User: What is the target?

Model: It is a DUF1450 domain-containing protein from Tepidibacillus, or possibly one domain of it.

User: The binder is an antibody Fv, with heavy (HC) and light (LC) chains each numbered sequentially.

Target: MEKKHSIEFCSANLLNGSKKVYDQLKEKENINLYEFGCLGHCRQCIRTLFAMVDDQYVSAESVEALYVEIMKRVEDR

Starting design: VH: EVKLQESGPSLVKPSQTLSLTCSVTGDSVSSNIWSWIRQFPGNRLEYMGFVDPDGEAEYNPSLKSRISITRDTSKNQYYLDLNSVTTEDTAVYYCANFMLSYWGQGTTVTVSS VL: DIELTQSPATLSVTPGNSVSISCRASQSLTTETGSQLLFWYQQKSHESPRLLIKYASTLMSGIPSRFSGSGSGTDFTLSINSVETEDLAVYFCQQSFSFPPTFGGGTKLEIK

Modelled complex:
């Protein structure tokens, strides 16, 4: 059927603030959400918010900015 | 599509540094996280490490004193340097993306006198 | 490091029959949000690994529907319904729960 997008969040980044974006995306039916363990990326998890969107690294300085960047990529598809 | 291609020497002498290149097409090396993995004779796979969009790397602790992963954004390439190799480093070396969803073809490196 | 134990090491099967491959983790691979951080790869002779299934049960685009994944926590299964001759390969599980990612020892699928 229609292809769903994969959006993946690092466990440590979720604790540092990206959980709010994760929760906002739960309502989207064309999005599959996943969490992956901290893969040694802890320094970036403290300083920025990020997610993997269809295998692409996406980062932003705020919850609102990250959400916007993610939505640009899933709506363009 | 994104394509990854490994290149470098196929034979390295013990105690030397193994240096490999991954050429990336279809994506920018500076806009993603990129990995190195190796496969030993007998099929065992070992994740080696990655480099992120800021140029920072993280390494498997088993290799931490010998490994360096770097990049050159102008050439759209990233690199593996493994110091002080022994015959135990003989393997097929792969580059791959962070989530390991696409891999290069692999390059065989033999460490031998 | 998280250890992944695959069984069996080798399977022989007649085309058209179904098989299952087990992967057992030394600790739970379930995150707080419920993700199962277990992945399955196929590697044919002289080829690089190919991701078949992500997050235990999500089939990758372009992978035949005869492949499926199941399981949670520490016990995971890759199933191939109605095996075809092109399925001759070594199959690996891999975890991304903790760094470094680690792989199972592989299961060689032979076709009779």
């Amino acid at each position: 059927m229609e292809k769903k997008h994969s959006i993946e969040f690092c466990s440590a980044n979720l604790l540092n603030g990206s959980k709010k974006v994760y929760d906002q995306l739960k309502e989207k039916e064309n999005i599959n959400l996943y969490e992956f363990g901290c893969l040694g990326h802890c320094r970036q998890c403290i300083r920025t918010l990020f997610a993997m969107v269809d295998d692409q690294y996406v980062s932003a300085e705020s919850v609102e900015a990250l959400y916007v960047e993610i939505m640009k990529r899933v709506e363009d598809r | 599509e994104v394509k990854l291609q490994e290149s470098g020497p196929s034979l390295v002498k013990p105690s030397q540094t193994l240096s490999l290149t991954c050429s990336v097409t279809g994506d920018s090396v500076s806009s993603n996280i990129w990995s190195w993995i190796r496969q030993f004779p007998g099929n065992r796979l070992e994740y080696m490490g990655f480099v992120d969009p800021d140029g920072e790397a993280e390494y498997n602790p088993s290799l931490k004193s010998r490994i360096s992963i770097t990049r050159d954004t102008s050439k759209n390439q990233y690199y593996l340097d493994l110091n002080s190799v022994t015959t135990e480093d003989t393997a097929v070396y792969y580059c791959a993306n962070f989530m390991l969803s696409y891999w290069g073809q692999g390059t065989t490196v033999t460490v031998s006198s | 490091d998280i250890e992944l134990t695959q069984s069996p090491a080798t399977l022989s099967v007649t085309p058209g029959n179904s098989v299952s491959i087990s992967c057992r983790a030394s600790q739970s691979l379930t995150t707080e949000t419920g993700s199962q951080l277990l992945f399955w790869y196929q590697q044919k002779s002289h080829e690089s690994p190919r991701l078949l299934i992500k997050y235990a049960s999500t089939l990758m685009s372009g992978i035949p529907s005869r492949f499926s994944g199941s399981g949670s926590g520490t016990d995971f299964t890759l199933s191939i319904n109605s095996v075809e001759t092109e399925d001759l390969a070594v199959y690996f599980c891999q975890q991304s729960f903790s760094f470094p990612p680690t792989f199972g020892g592989g299961t060689k699928l032979e076709i009779k």

Where is the site?

Model: It spans a target strand from Leu33 to Phe36, the following loop from Gly37 to His41, the helical Arg43 and Gln44, and neighbours including Glu8, Met52 and Asp55 to Tyr57. All structures and outcomes here are computed, and no binder has been made or tested. Binder residues carry HC or LC; all others are the target's.

User: The first mutant is LC S35V/S61W. LC Ser35 lies against target Glu35 and hydrogen-bonds to its backbone, while LC Ser61 has no lasting contact. Is affinity enhanced over the starting design?

Model: No, predicted affinity is greatly diminished. The mutant cannot be placed reliably on the target, so its contacts are unknown. Valine cannot make the hydroxyl's hydrogen bond, which may matter, but the bulky tryptophan could also be responsible.

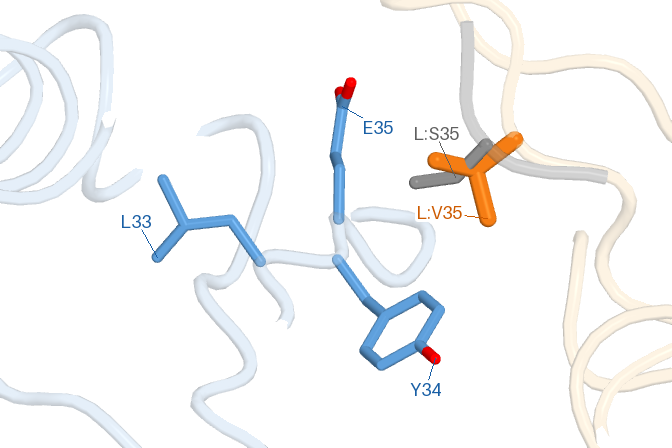
LC S35V near target Leu33, Tyr34 and Glu35, with the old side chain gray, the new one orange and the target blue. The close-ups each come from a single predicted structure, whose polar contacts are dashed; the discussion ignores those that don't recur across predictions.

User: LC Glu32 only grazes target Glu35. How does LC E32H affect binding?

Model: The effect is neutral, with predicted binding about the same. Histidine is just as peripheral, which probably explains why removing a negative charge near the target's glutamate gains nothing.

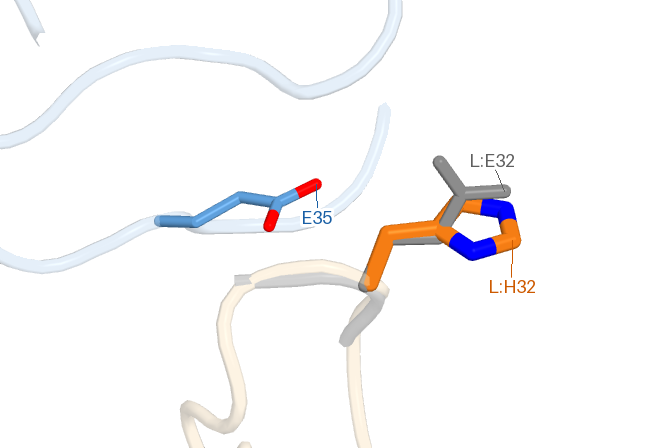
LC E32H beside target Glu35.

User: HC Glu56 forms a salt bridge with Arg43. LC Thr33 touches Tyr22 and hydrogen-bonds to Glu35 through side chain and backbone. With HC E56D/LC T33I, should we expect improvement?

Model: No, expect no meaningful difference. The aspartate pairs with both Arg43 and Arg47. The isoleucine rests against Tyr22 and Glu35 without hydrogen bonds, and LC Ser35 loses its hold on Glu35. Gains and losses may cancel.

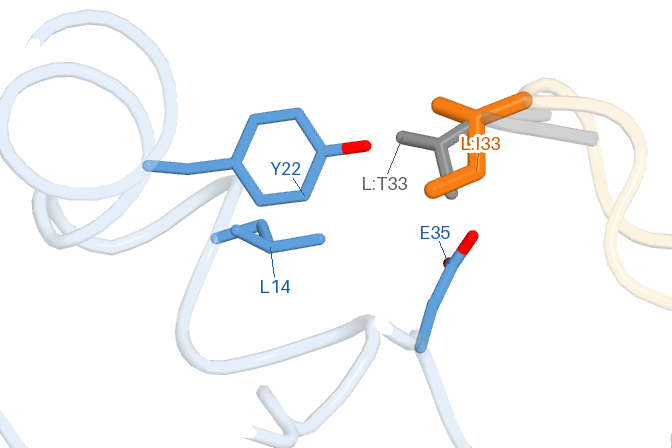
LC T33I with target Leu14, Tyr22 and Glu35.

User: LC S35D/F97L replaces the serine bonded to the Glu35 backbone and a phenylalanine that skims Gly37 and Cys38. Does it show enhanced affinity?

Model: Yes, predicted affinity is enhanced, and this mutant becomes the incumbent, the design that later changes build on. LC Asp35 keeps the backbone hydrogen bond, while LC Leu97 stays marginal. HC Met99 now reaches Glu8 and Phe36, so the antibody may be seated better, though neither change can be credited alone.

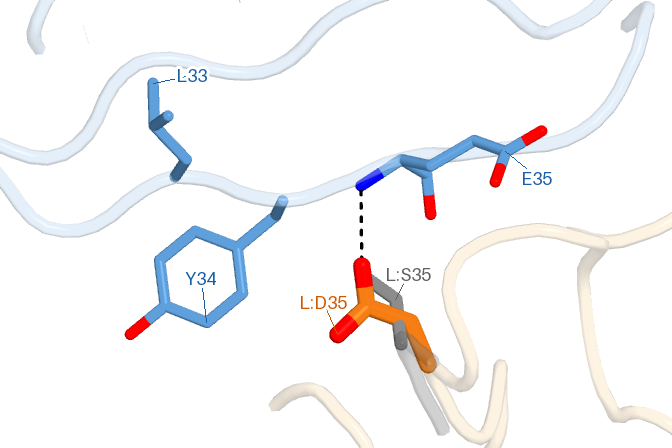
LC S35D alongside target Leu33, Tyr34 and Glu35.

User: HC Met99 now touches Glu8 and Phe36. LC Ser96 meets Leu39 and makes a main-chain hydrogen bond with Gly37. What is the effect of HC M99Y/LC S96N?

Model: Unfavourable: modelled binding suffers badly. The tyrosine adds Met52 to its contacts. The asparagine keeps the Gly37 bond but leaves Leu39, and LC Phe99 loses Gly40. A rigid ring replacing flexible methionine might unsettle the fit against this loop, but the pair does not separate the causes.

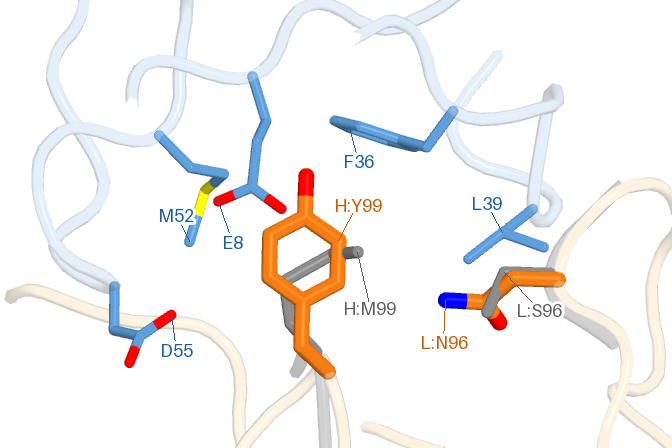
HC M99Y/LC S96N among target Glu8, Phe36, Leu39, Met52 and Asp55.

User: HC Ile33 leans on Tyr57, and LC Ser96 still meets Gly37 and Leu39. Should HC I33R/LC S96L improve the binder?

Model: No, expect a decline. The arginine reaches target Phe50 as well as Tyr57, and the leucine adds Phe36, while HC Met99 loses Glu8. Placing a charge against an aromatic patch may cost more than the added contact returns, or the leucine may crowd the loop.

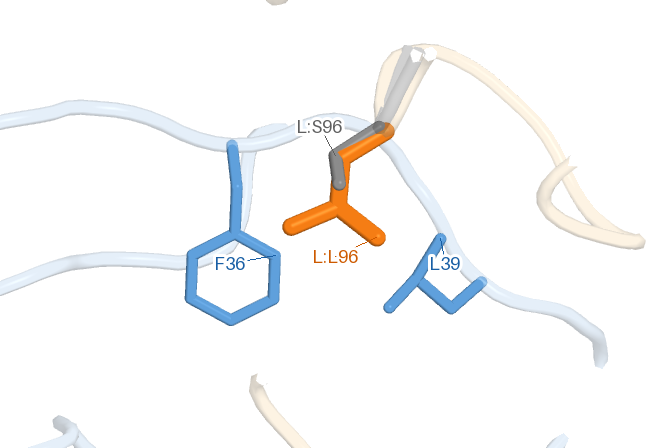
LC S96L next to target Phe36 and Leu39.

User: In the incumbent, HC Phe50 sits against Gly40. Does HC F50L enhance affinity?

Model: Yes, the prediction is enhanced affinity, and this is the new incumbent. Leucine touches the same Gly40, so the contacts alone do not explain the gain. Glycine leaves the target's backbone exposed, and a smaller nonpolar side chain may fit against it more comfortably than a ring.

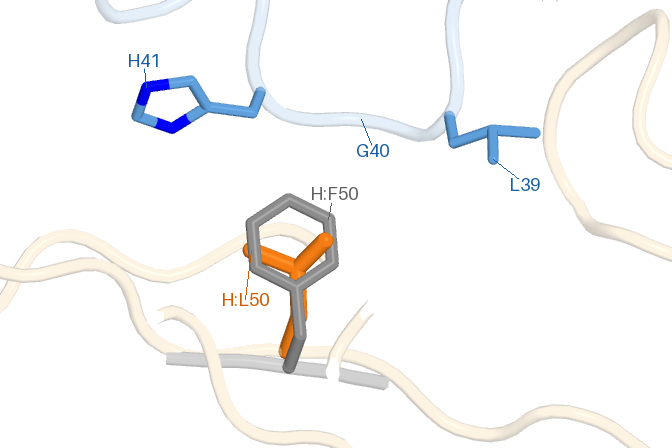
HC F50L facing target Leu39, Gly40 and His41.

User: HC Ile33 now contacts His41 and Tyr57, and LC Leu97 brushes Gly37 and Cys38. How would you characterise HC I33V/LC L97T?

Model: As unfavourable, since predicted binding suffers. Valine retains Tyr57 but loses His41, and HC Asn32 loses its bond to the Tyr57 backbone. The threonine stays marginal. Isoleucine's extra carbon may help fill the space between the two rings, though the threonine could contribute too.

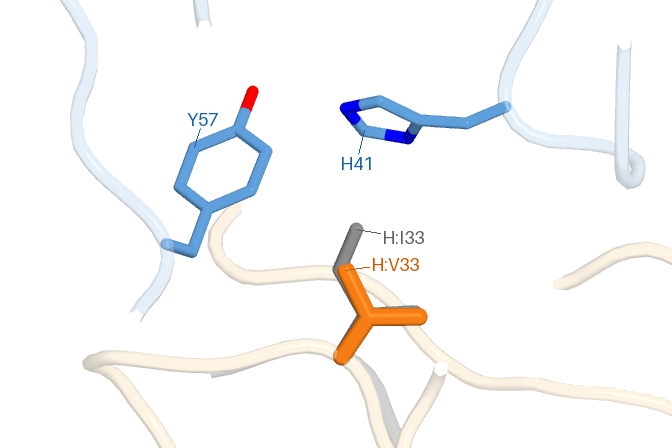
HC I33V with target His41 and Tyr57.

User: LC Thr31 touches and hydrogen-bonds to Glu35, and LC Leu37 rests on Phe36. If we introduce LC T31V/L37N, should the binder improve?

Model: Yes, improvement is expected, and both changes join the incumbent. Valine stays against Glu35 without the hydrogen bond. Asparagine keeps Phe36 and bonds to the backbone of Glu35 and Gly37. LC Tyr55 also gains Phe36, and HC Glu58 engages Cys42. An amide can both donate and accept hydrogen bonds, so it plausibly satisfies backbone groups that leucine could only cover, although its share is not isolated.

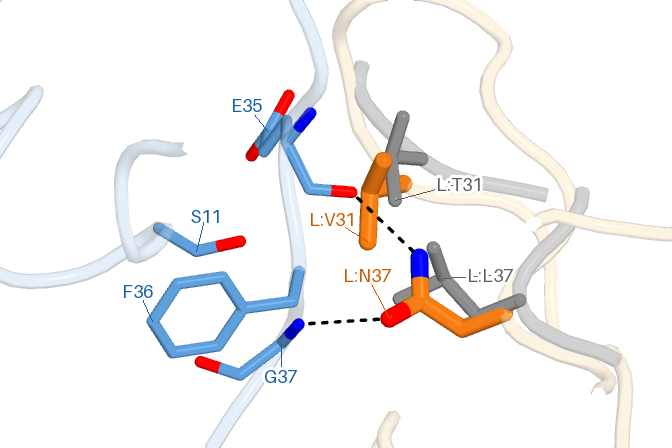
LC T31V/L37N near target Ser11, Glu35, Phe36 and Gly37.

User: LC Tyr55 hydrogen-bonds to Glu8 and lies against it, Tyr34 and Phe36. LC Thr58 hardly reaches Tyr34. Is affinity enhanced by LC Y55L/T58F?

Model: No, computed affinity is sharply diminished. Both new side chains touch only Tyr34, and HC Glu58 leaves Cys42. New salt bridges, LC Lys54 with Glu8 and HC Glu58 with Arg43, do not compensate. The likely cost is the tyrosine, whose ring and hydroxyl suit a patch that is both aromatic and acidic.

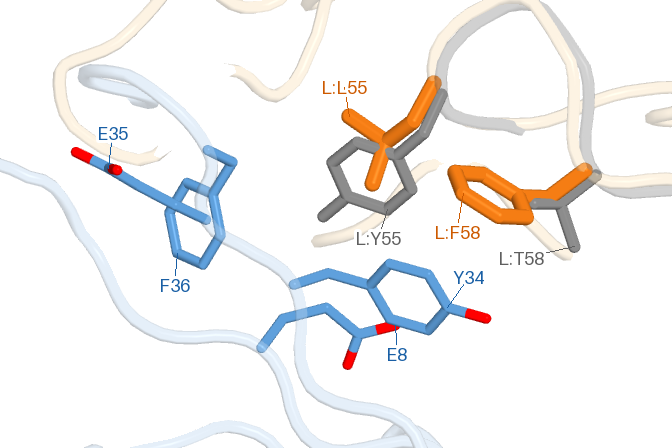
LC Y55L/T58F with target Glu8, Tyr34, Glu35 and Phe36.

User: HC Tyr102 makes glancing contact with Asp55. What does HC Y102V do to binding?

Model: It is neutral, leaving predicted binding essentially unaltered. Valine has no persistent target contact. HC Met99 picks up Asp55, while the hydrogen bonds to Gln44 and Cys42 lapse. The tyrosine apparently contributes little.

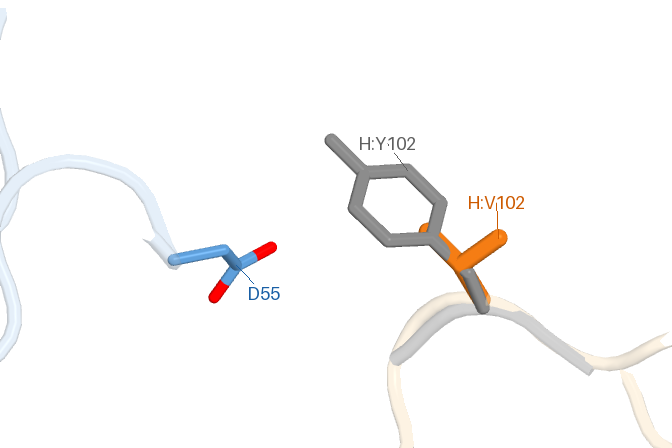
HC Y102V near target Asp55.

User: HC Asp54 hydrogen-bonds to Gln44, and HC Asn97 just reaches Asp55. Should we expect more from HC D54Y/N97H?

Model: No, expect much the same binding. The tyrosine lies against Gln44 and Tyr57 and bonds to Tyr57 and Ser59, while the histidine bonds to the Asp55 backbone. However, HC Asn32 loses the Tyr57 backbone and HC Glu58 loses Cys42, so the new interactions may merely replace old ones.

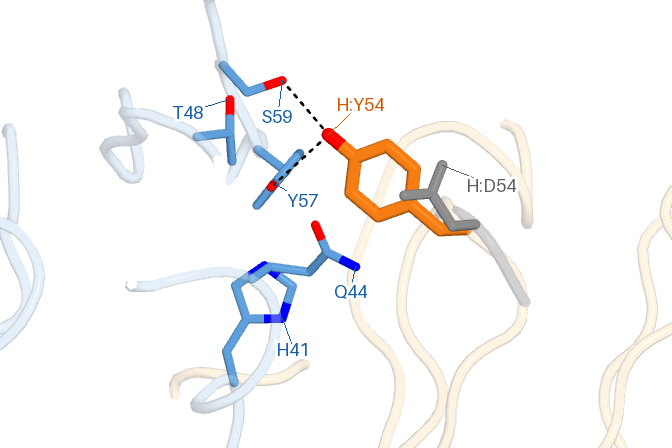
HC D54Y among target His41, Gln44, Thr48, Tyr57 and Ser59.

User: HC Asp27 hydrogen-bonds to Gln56. Does HC D27E bind more tightly than the incumbent?

Model: No, predicted affinity is comparable. Glutamate makes the same bond, suggesting that this position has room for a carboxylate at either length.

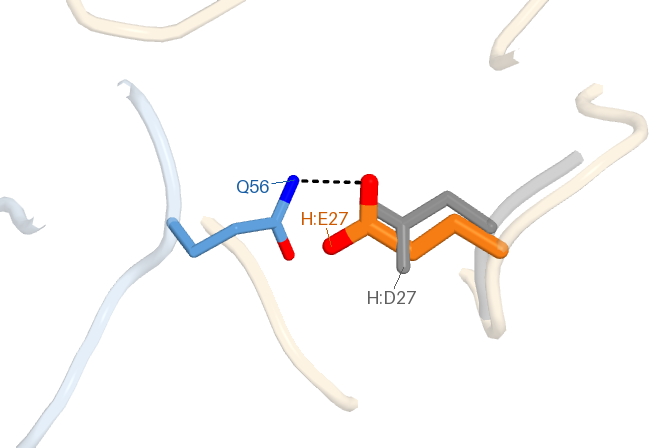
HC D27E beside target Gln56.

User: LC Asp35 bonds to the Glu35 backbone, and LC Tyr55 spans Glu8, Tyr34 and Phe36. What is the effect of LC D35R/Y55L?

Model: Strongly unfavourable, by prediction. The arginine shifts to the Leu33 backbone and the side of Tyr34. Leucine again keeps only Tyr34, and the salt bridge from LC Lys54 to Glu8 again brings no rescue. Both mutants containing LC Y55L fall steeply, which points to the lost tyrosine and leaves the arginine's own effect uncertain.

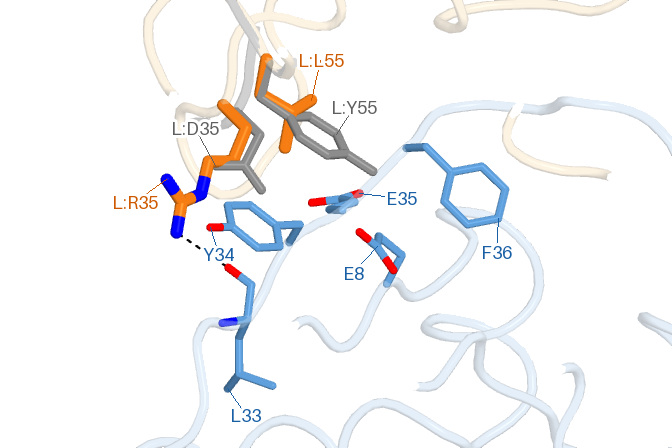
LC D35R/Y55L with target Glu8, Leu33, Tyr34, Glu35 and Phe36.

User: HC Leu50 touches Gly40. LC Ser96 meets Leu39 and makes main-chain bonds with Gly37 and Cys38. Would HC L50K/LC S96N be an improvement?

Model: No, expect no real shift. Lysine still touches Gly40, perhaps using its hydrocarbon stem as leucine would. Asparagine keeps Gly37 and Leu39, while LC Phe99 takes over bonding to Cys38. Since LC S96N is tolerated here, HC M99Y becomes the likelier cause of their earlier joint decline, although the surrounding sequence differs.

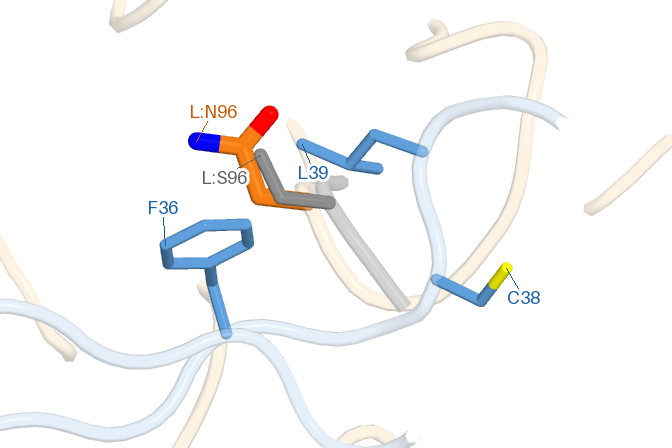
LC S96N by target Phe36, Cys38 and Leu39.

User: HC Ile33 contacts His41 and Tyr57. LC Asn37 touches Phe36 and bonds to the Glu35 and Gly37 backbone. Does HC I33W/LC N37H enhance affinity?

Model: No, modelled affinity is much diminished. Tryptophan reaches target Phe50, Met52 and Tyr57 but loses His41. Histidine keeps Phe36 without the backbone bonds. Bonds from HC Asp27 to Gln56 and HC Asn32 to Tyr57 vanish too. Either ring could be too bulky to preserve the fit.

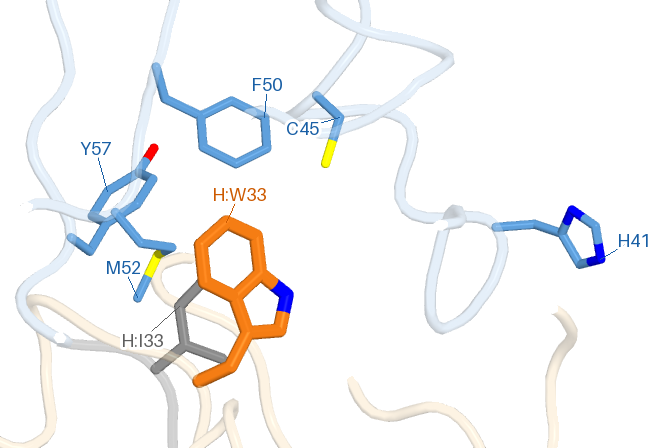
HC I33W among target His41, Cys45, Phe50, Met52 and Tyr57.

User: In the incumbent, HC Glu56 only grazes Arg43. How does HC E56Y affect binding?

Model: Neutrally, with little predicted difference. Tyrosine finds no stable contact. The starting salt bridge has already faded, so there is probably little to lose.

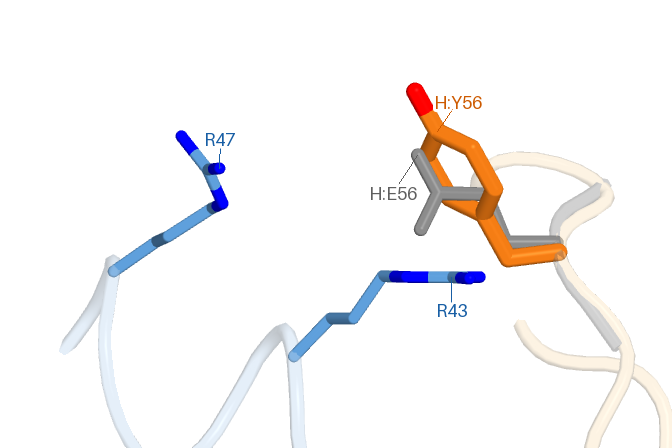
HC E56Y near target Arg43 and Arg47.

User: Which design is best overall?

Model: The incumbent, carrying HC F50L and LC T31V/S35D/L37N/F97L. It is predicted to bind far better than the starting design, and its interface is modelled with confidence.

Final design: VH: EVKLQESGPSLVKPSQTLSLTCSVTGDSVSSNIWSWIRQFPGNRLEYMGLVDPDGEAEYNPSLKSRISITRDTSKNQYYLDLNSVTTEDTAVYYCANFMLSYWGQGTTVTVSS VL: DIELTQSPATLSVTPGNSVSISCRASQSLTVETGDQNLFWYQQKSHESPRLLIKYASTLMSGIPSRFSGSGSGTDFTLSINSVETEDLAVYFCQQSLSFPPTFGGGTKLEIK

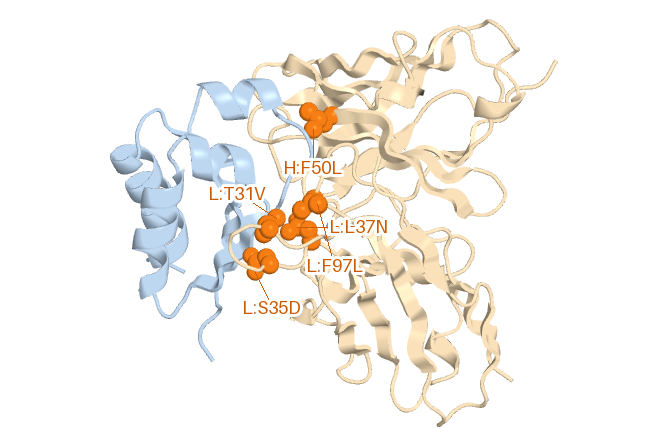
The final complex, with the target pale blue, the binder pale orange and side chains that differ from the start as orange spheres.

User: What does this target want from a binder?

Model: The predictions favour short polar side chains along the exposed backbone from Glu35 to Gly37, as LC Asp35 and LC Asn37 provide. Main-chain bonds from LC Ser96 and LC Leu97 continue that pairing to Cys38. Beside it, they favour tyrosine at LC position 55, with its hydroxyl on Glu8 and its ring against Tyr34 and Phe36.

The nonpolar patch of Phe36, Leu39 and Met52 is covered by HC Phe98 and HC Met99, with LC Phe99 also on Leu39. Medium-sized aliphatic side chains are favoured nearby: leucine at HC position 50 against Gly40, and isoleucine at HC position 33 against His41 and Tyr57. Positions 27, 56 and 102 of HC and 32 of LC appear tolerant but offer no predicted gain.

The predictions argue against removing LC Tyr55, resizing HC Ile33, putting a ring at HC position 99, or giving up the backbone bonds at LC positions 35 and 37. These warnings rest on paired changes, so each is an inference. Extra salt bridges or broader contact appear to offer little when they displace the existing fit.